Q: A phenylalanine near the tail of the target, a bacterial cytidine deaminase, lies against the first helix of this minibinder. What can be learned about that contact and the rest of the site?

Target: MEDELIQAAQEACKFSYSPYSNFSVGAAILTEDDQIFTGTNVENASLGLTMCAERVAVFNALSHGHRKFKLLAVYTPTDIPVYPCGACLQVISEFCDNLTIIIAWKRGKLRTTLNTLLTHPFRGEA

Starting binder: VSFLERQLENALQLYEIDLENVRRVEEHDRRRGPTEASRRYRRGAIMQVRMAAIRIIQIIRMMLQ

The predicted pose of the binder on its target:
């Protein structure tokens, strides 16, 4: 499943709308019941409206009724690993306690976790 | 500590994460020299820092009301 998820993220990356940075990102999230949902970054001229690939993938899955996730893959066409931004990590933490995250690039992949990358997420109160 | 103060502390943490991503690419470029791909990555990483900064400013504006 890990390699299939990385391939899905890599394919999604091709559809990036990133005219302002020219930086493309693809993401794919694996649900608890083994369905794959993808996303890619969509930039906006007003930078605060830009949507990262990871968030698009999570929102895609959520809008299809999935709330439990096992694995996230993030792909960039770079020579070095590219880590999720803080906003994406916080959004993911709303739905996941300790999601495994695969960071993939042209020359390799690495495995990390949400809790490693965002140690003090903001939590809502009941 | 107020709700807005907690929100600001969270936003500052997220901003630092985005800054660290810029530092990573700058360190790699220092060691290997920049490439077209790394320049694009650096540009995208800086964009994330700018967006994080905008969120901080928005929280400060709310605290001033």
């Amino acid at each position: 499943m890990e390699d299939e998820l990385i391939q899905a993220a890599q394919e999604a990356c091709k559809f990036s709308y990133s005219p302002y940075s020219n930086f493309s990102v693809g993401a794919a999230i694996l649900t608890e019941d083994d369905q794959i949902f993808t996303g890619t970054n969509v930039e906006n001229a007003s930078l605060g409206l830009t949507m990262c690939a990871e968030r698009v993938a999570v929102f895609n899955a959520l809008s299809h009724g999935h709330r439990k996730f096992k694995l996230l893959a993030v792909y960039t066409p770079t020579d070095i690993p590219v880590y999720p931004c803080g906003a994406c990590l916080q959004v993911i933490s709303e739905f996941c306690d300790n999601l495994t995250i695969i960071i993939a690039w042209k020359r390799g992949k690495l495995r990390t976790t949400l809790n490693t990358l965002l140690t003090h997420p903001f939590r809502g109160e009941a | 500590v107020s709700f807005l103060e907690r929100q600001l502390e969270n936003a500052l943490q997220l901003y630092e994460i985005d800054l660290e991503n810029v530092r990573r690419v700058e360190e790699h470029d220092r060691r290997r020299g920049p490439t077209e791909a790394s320049r694009r990555y650096r540009r995208g990483a800086i964009m994330q820092v700018r967006m994080a900064a905008i969120r901080i400013i928005q929280i400060i504006r709310m605290m001033l009301q």

A: Replacements in the binder offer clues, though every structure and binding change here is computed by a model, not measured. Each mutant is compared with the parent sequence, the best design so far.

Q: Binder A37 grazes target P77 and T78, and Q48 rests on target C85. Are A37D and Q48H predicted to strengthen the binder's hold?

A: Yes, greatly, and both enter the parent sequence. D37 meets target T78 and forms a salt bridge with K106, despite the nearby negative D79; H48 stays on target C85. The polar fit may help, but neither replacement can be credited alone.

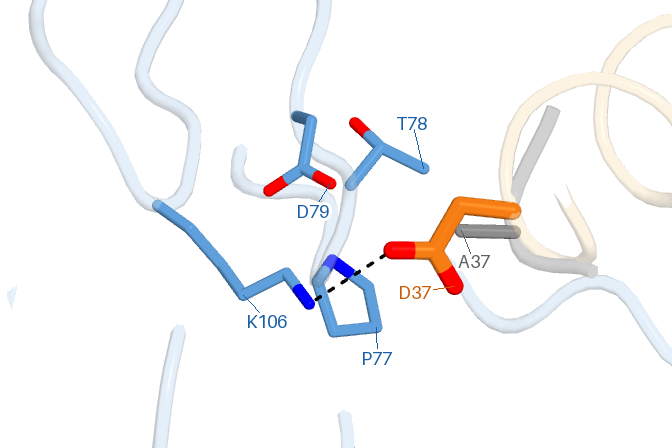
A37D beside target P77, T78, D79 and K106, with the old side chain gray, the new orange and the target blue. Each close-up shows one of several predicted models, with close polar atoms joined by dashes; the description keeps to bonds found in a majority of the models.

Q: Binder H28 lies on target I80. Is H28N a weaker or stronger partner?

A: Weaker, the model suggests. N28 still touches target I80, but probably covers that greasy side chain less well than a ring does.

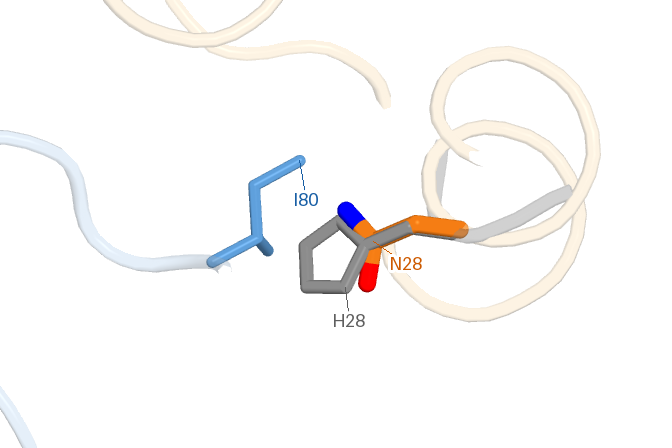
H28N beside target I80.

Q: Binder I17 contacts target G86, L89 and L118, while D37 pairs with target K106. Is I17K with D37M worth synthesizing for tighter binding?

A: No, it is predicted to bind far worse. K17 trades its packing for a hydrogen bond to the target's L117 backbone, and M37 trades the salt bridge for target F23 and P77. Charge in a hydrophobic patch is one plausible cost.

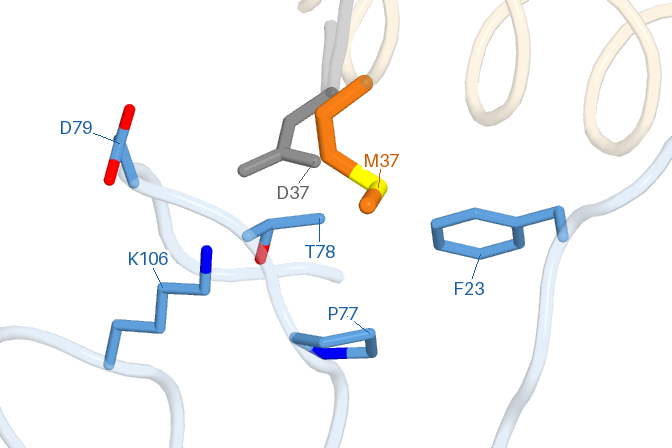
D37M among target F23, P77, T78, D79 and K106.

Q: Binder R6 and Q7 both lean on that phenylalanine, target F122. Do R6W and Q7V tighten the hold?

A: No, predicted binding weakens. W6 keeps target F122 but V7 has no lasting contact, perhaps because valine is too short.

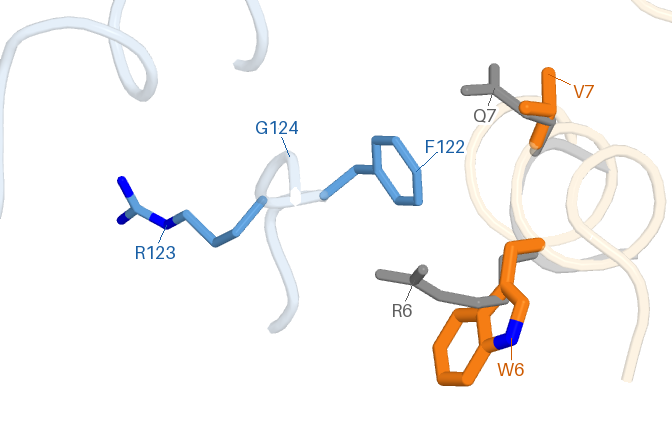
R6W and Q7V near target F122, R123 and G124.

Q: Binder N10 hydrogen-bonds to target Q90 and touches F122. Is N10E a weaker or stronger partner?

A: Weaker, by prediction. E10 retains only target F122, and binder Q13 loses target L118. A longer, charged side chain may fit poorly here.

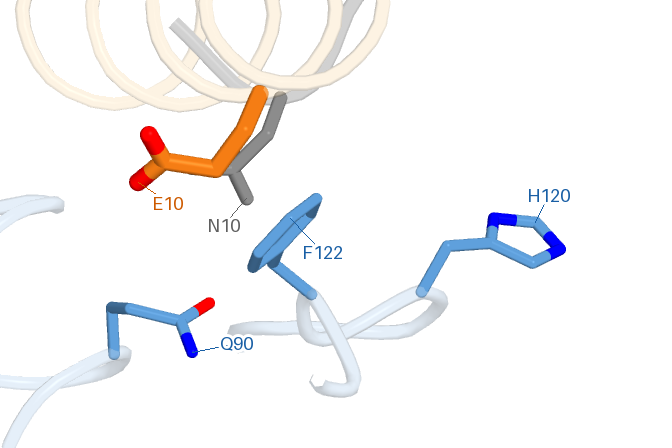
N10E near target Q90, H120 and F122.

Q: Binder D18 hydrogen-bonds to the backbone of target G86. Is D18L worth making?

A: No, expected binding is far worse. The model cannot place this mutant reliably, so its contacts are unknown. Leucine's side chain cannot accept a hydrogen bond, which suggests a lost anchor.

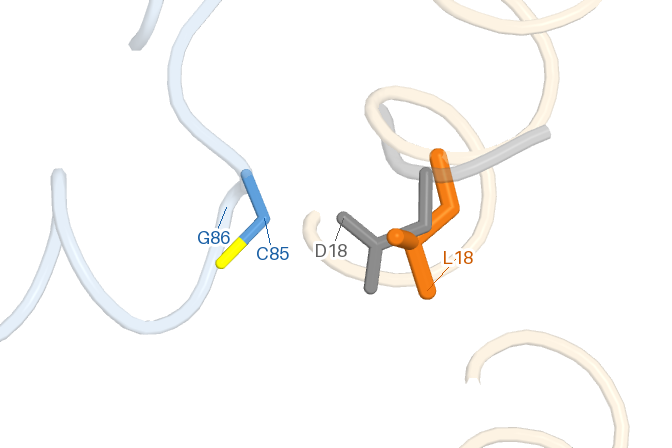
D18L beside target C85 and G86.

Q: Binder D37 pairs with target K106, and R43 bonds to the target's S21 backbone. Do D37K and R43L strengthen binding?

A: No, modelled binding falls sharply. K37 only brushes target F23 and P77, and L43 finds no stable partner. Lysine may be unwelcome near the positive target K106.

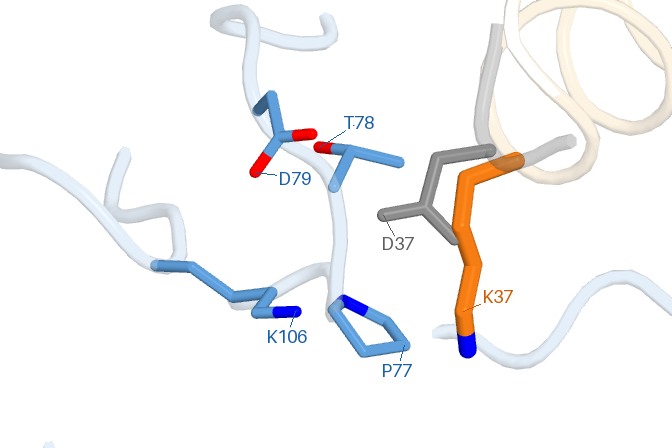
D37K near target P77, T78, D79 and K106.

Q: Binder I17 nestles against target G86, L89 and L118. Is I17L, with R43L again removing the bond to target S21, weaker or stronger?

A: Much weaker, the prediction says. L17 keeps only target G86, and L43 is unengaged. Isoleucine's shape seems to matter beyond its greasiness.

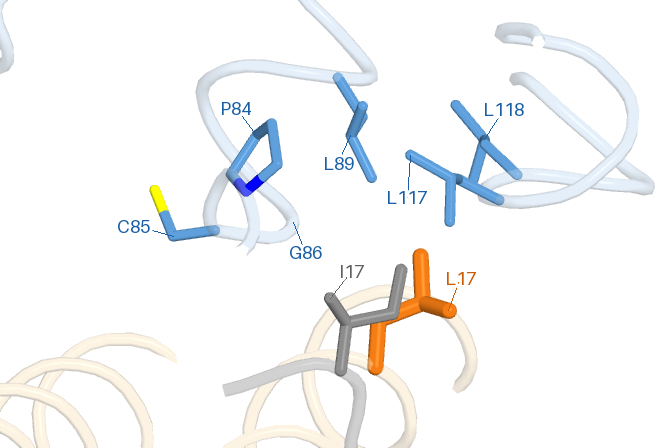
I17L among target G86, L89 and L118.

Q: Is R43L alone, giving up that bond to target S21, worth synthesizing?

A: Probably not; predicted binding looks unchanged, and the parent sequence stays. L43 holds nothing, binder D37 loses its salt bridge, and binder M51 leaves target L47. This points to D37K and I17L as the main costs in those pairs.

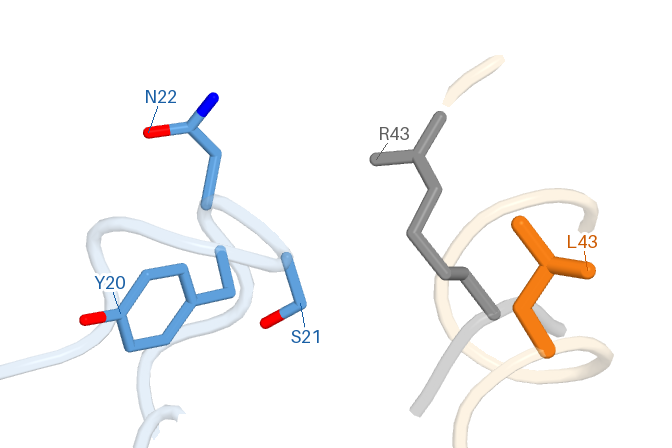
R43L near target Y20, S21 and N22.

Q: Binder Q13 touches target L118 and H120, bonding to the latter's backbone, and R40 lies on target N22 and F23. Do Q13L and R40V improve the grip?

A: No, it weakens in the model. L13 keeps the packing without the bond, and V40 keeps only target F23. Binder R43 and M51 also lose target S21 and L47, respectively, so several losses may add up.

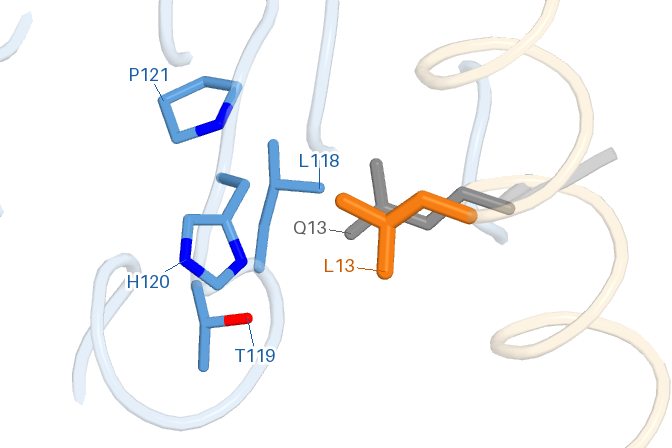
Q13L beside target L118, T119, H120 and P121.

Q: With binder R40 spanning target N22 and F23, is R40Y a weaker or stronger partner?

A: Weaker, as computed. Y40 keeps only target N22, and binder R43 loses its backbone bond, although binder R6 gains a salt bridge to target E125. Arginine's flexible length may suit this loop better.

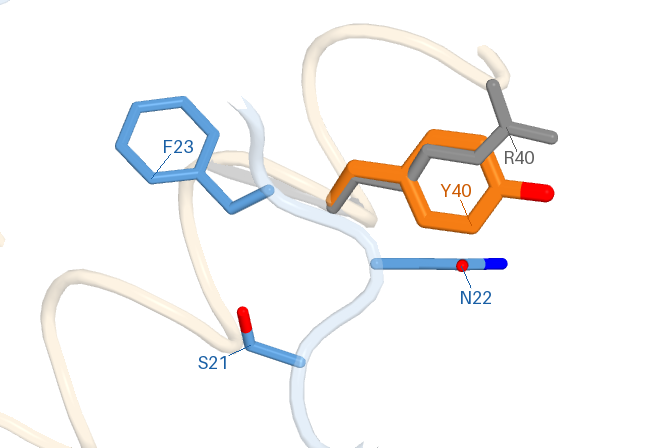
R40Y beside target S21, N22 and F23.

Q: Binder R24 rests on target Y83. Is R24Y worth making?

A: Yes, likely: predicted binding improves, and it joins the parent sequence. Y24 keeps target Y83, adds P81 and bonds to that proline's backbone. A ring with a hydroxyl seems suited to both jobs.

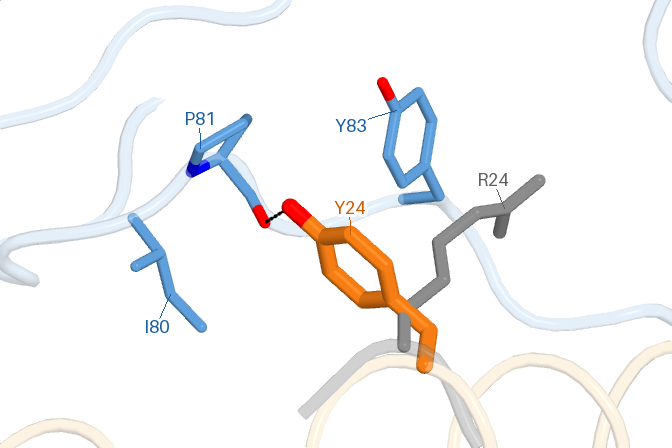
R24Y beside target I80, P81 and Y83.

Q: Binder G44 scarcely reaches target S21 and F23. Does G44Y strengthen the hold?

A: Yes, in the prediction, and it is carried forward. Y44 presses on target F23 and V25, probably filling space that glycine leaves empty. Binder Y41 also gains a bond to the target's Y83 backbone.

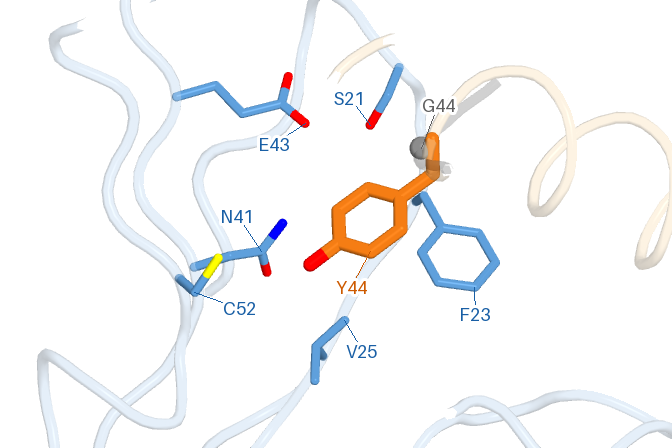
G44Y among target S21, F23 and V25.

Q: Binder N10 bonds to target Q90 and touches F122, while H28 sits on target I80. Is N10S with H28W weaker or stronger?

A: Stronger, the model indicates, and both are kept. S10 retains only target F122, W28 covers target I80 and P81, and binder Q13 loses target L118. The broader ring may outweigh the losses, but neither replacement is tested alone.

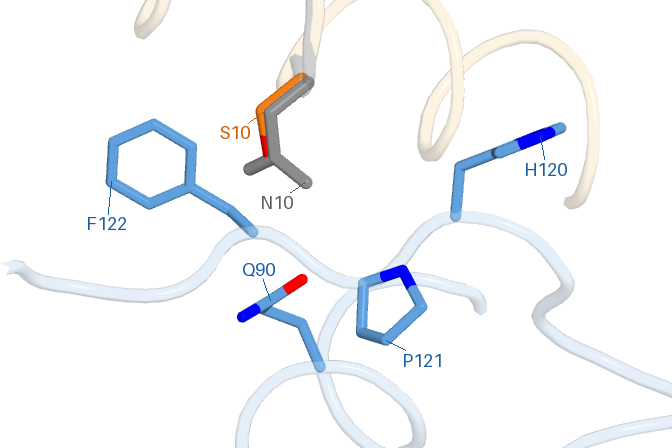
N10S near target Q90, H120, P121 and F122.

Q: Binder N21 bonds to the target's P84 backbone, and binder R55 skims target A87. Is N21E with R55D worth synthesizing?

A: No, it is expected to bind worse. E21 shifts to target Y83, touching it and bonding to its backbone; D55 makes no lasting contact; binder H48 gains target C52. These contacts do not clearly explain the decline.

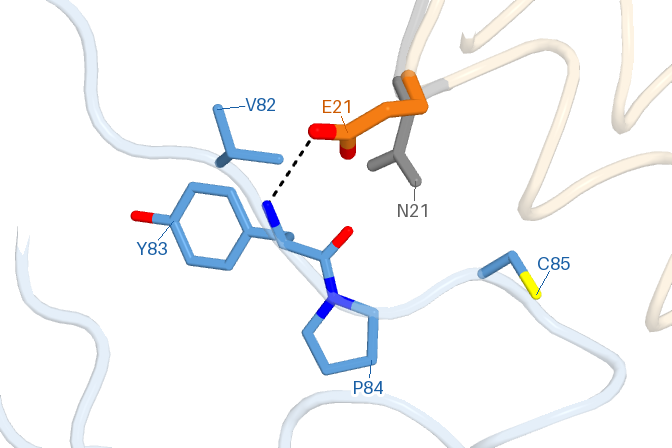
N21E beside target V82, Y83, P84 and C85.

Q: Binder D37 now touches target T78 and D79, bonds to the D79 backbone and pairs with K106. Does D37S strengthen binding?

A: No, predicted binding stays roughly level, so D37 remains. S37 bonds to both backbone and side chain of target D79. That, with relief from charge repulsion, may offset the lost salt bridge.

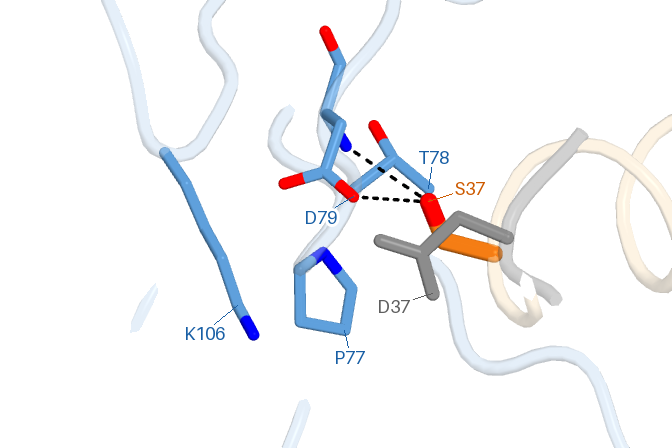
D37S near target P77, T78, D79 and K106.

Q: Binder D37 has those same contacts, and Y44 covers target F23 and V25. Is D37R with Y44Q a weaker or stronger partner?

A: Far weaker, by prediction. R37 bonds to the target's P77 backbone but sits against the positive K106, and Q44 keeps only target F23. Binder W28 loses target P81, and binder Y41 its backbone bond. Repulsion and lost packing may both contribute.

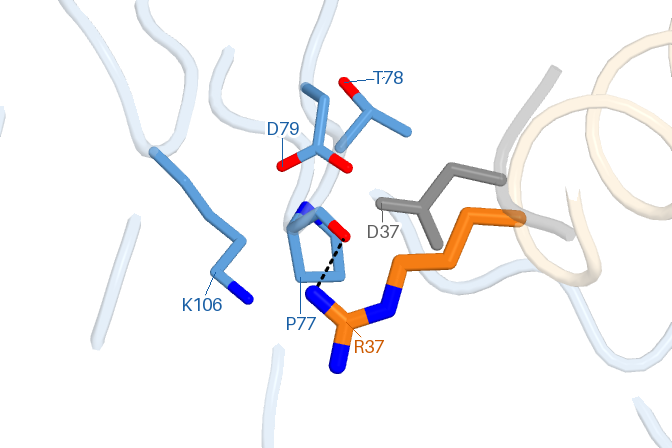
D37R near target P77, T78, D79 and K106.

Q: Which design comes out best overall?

A: The one carrying N10S, R24Y, H28W, A37D, G44Y and Q48H, predicted to bind far better than the start, with a confidently modelled interface.

Final binder: VSFLERQLESALQLYEIDLENVRYVEEWDRRRGPTEDSRRYRRYAIMHVRMAAIRIIQIIRMMLQ

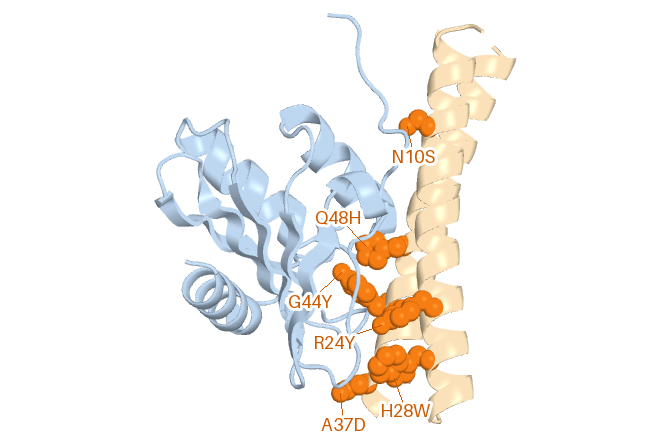
The final complex, with the target pale blue, the binder pale orange and side chains that differ from the start as orange spheres.

Q: What does this target want from a binder?

A: At the center, the predictions favor binder I17 against target G86, L89 and L118, with binder D18 bonding to the target's G86 backbone. Around it they favor aromatic rings: binder Y24 and W28 on the target loop from I80 to Y83, and binder Y44 on target F23 and V25. Binder position 37 appears to suit a short polar side chain, aspartate or serine, while position 43 tolerates leucine.

They disfavor leucine at binder positions 17 and 18, positive charge at 37, glutamate at 10, asparagine at 28 and tyrosine at 40. Keeping binder Q7, Q13, N21 and H48 also looks sensible, though that evidence, like the case for S10 and W28, comes only from paired replacements.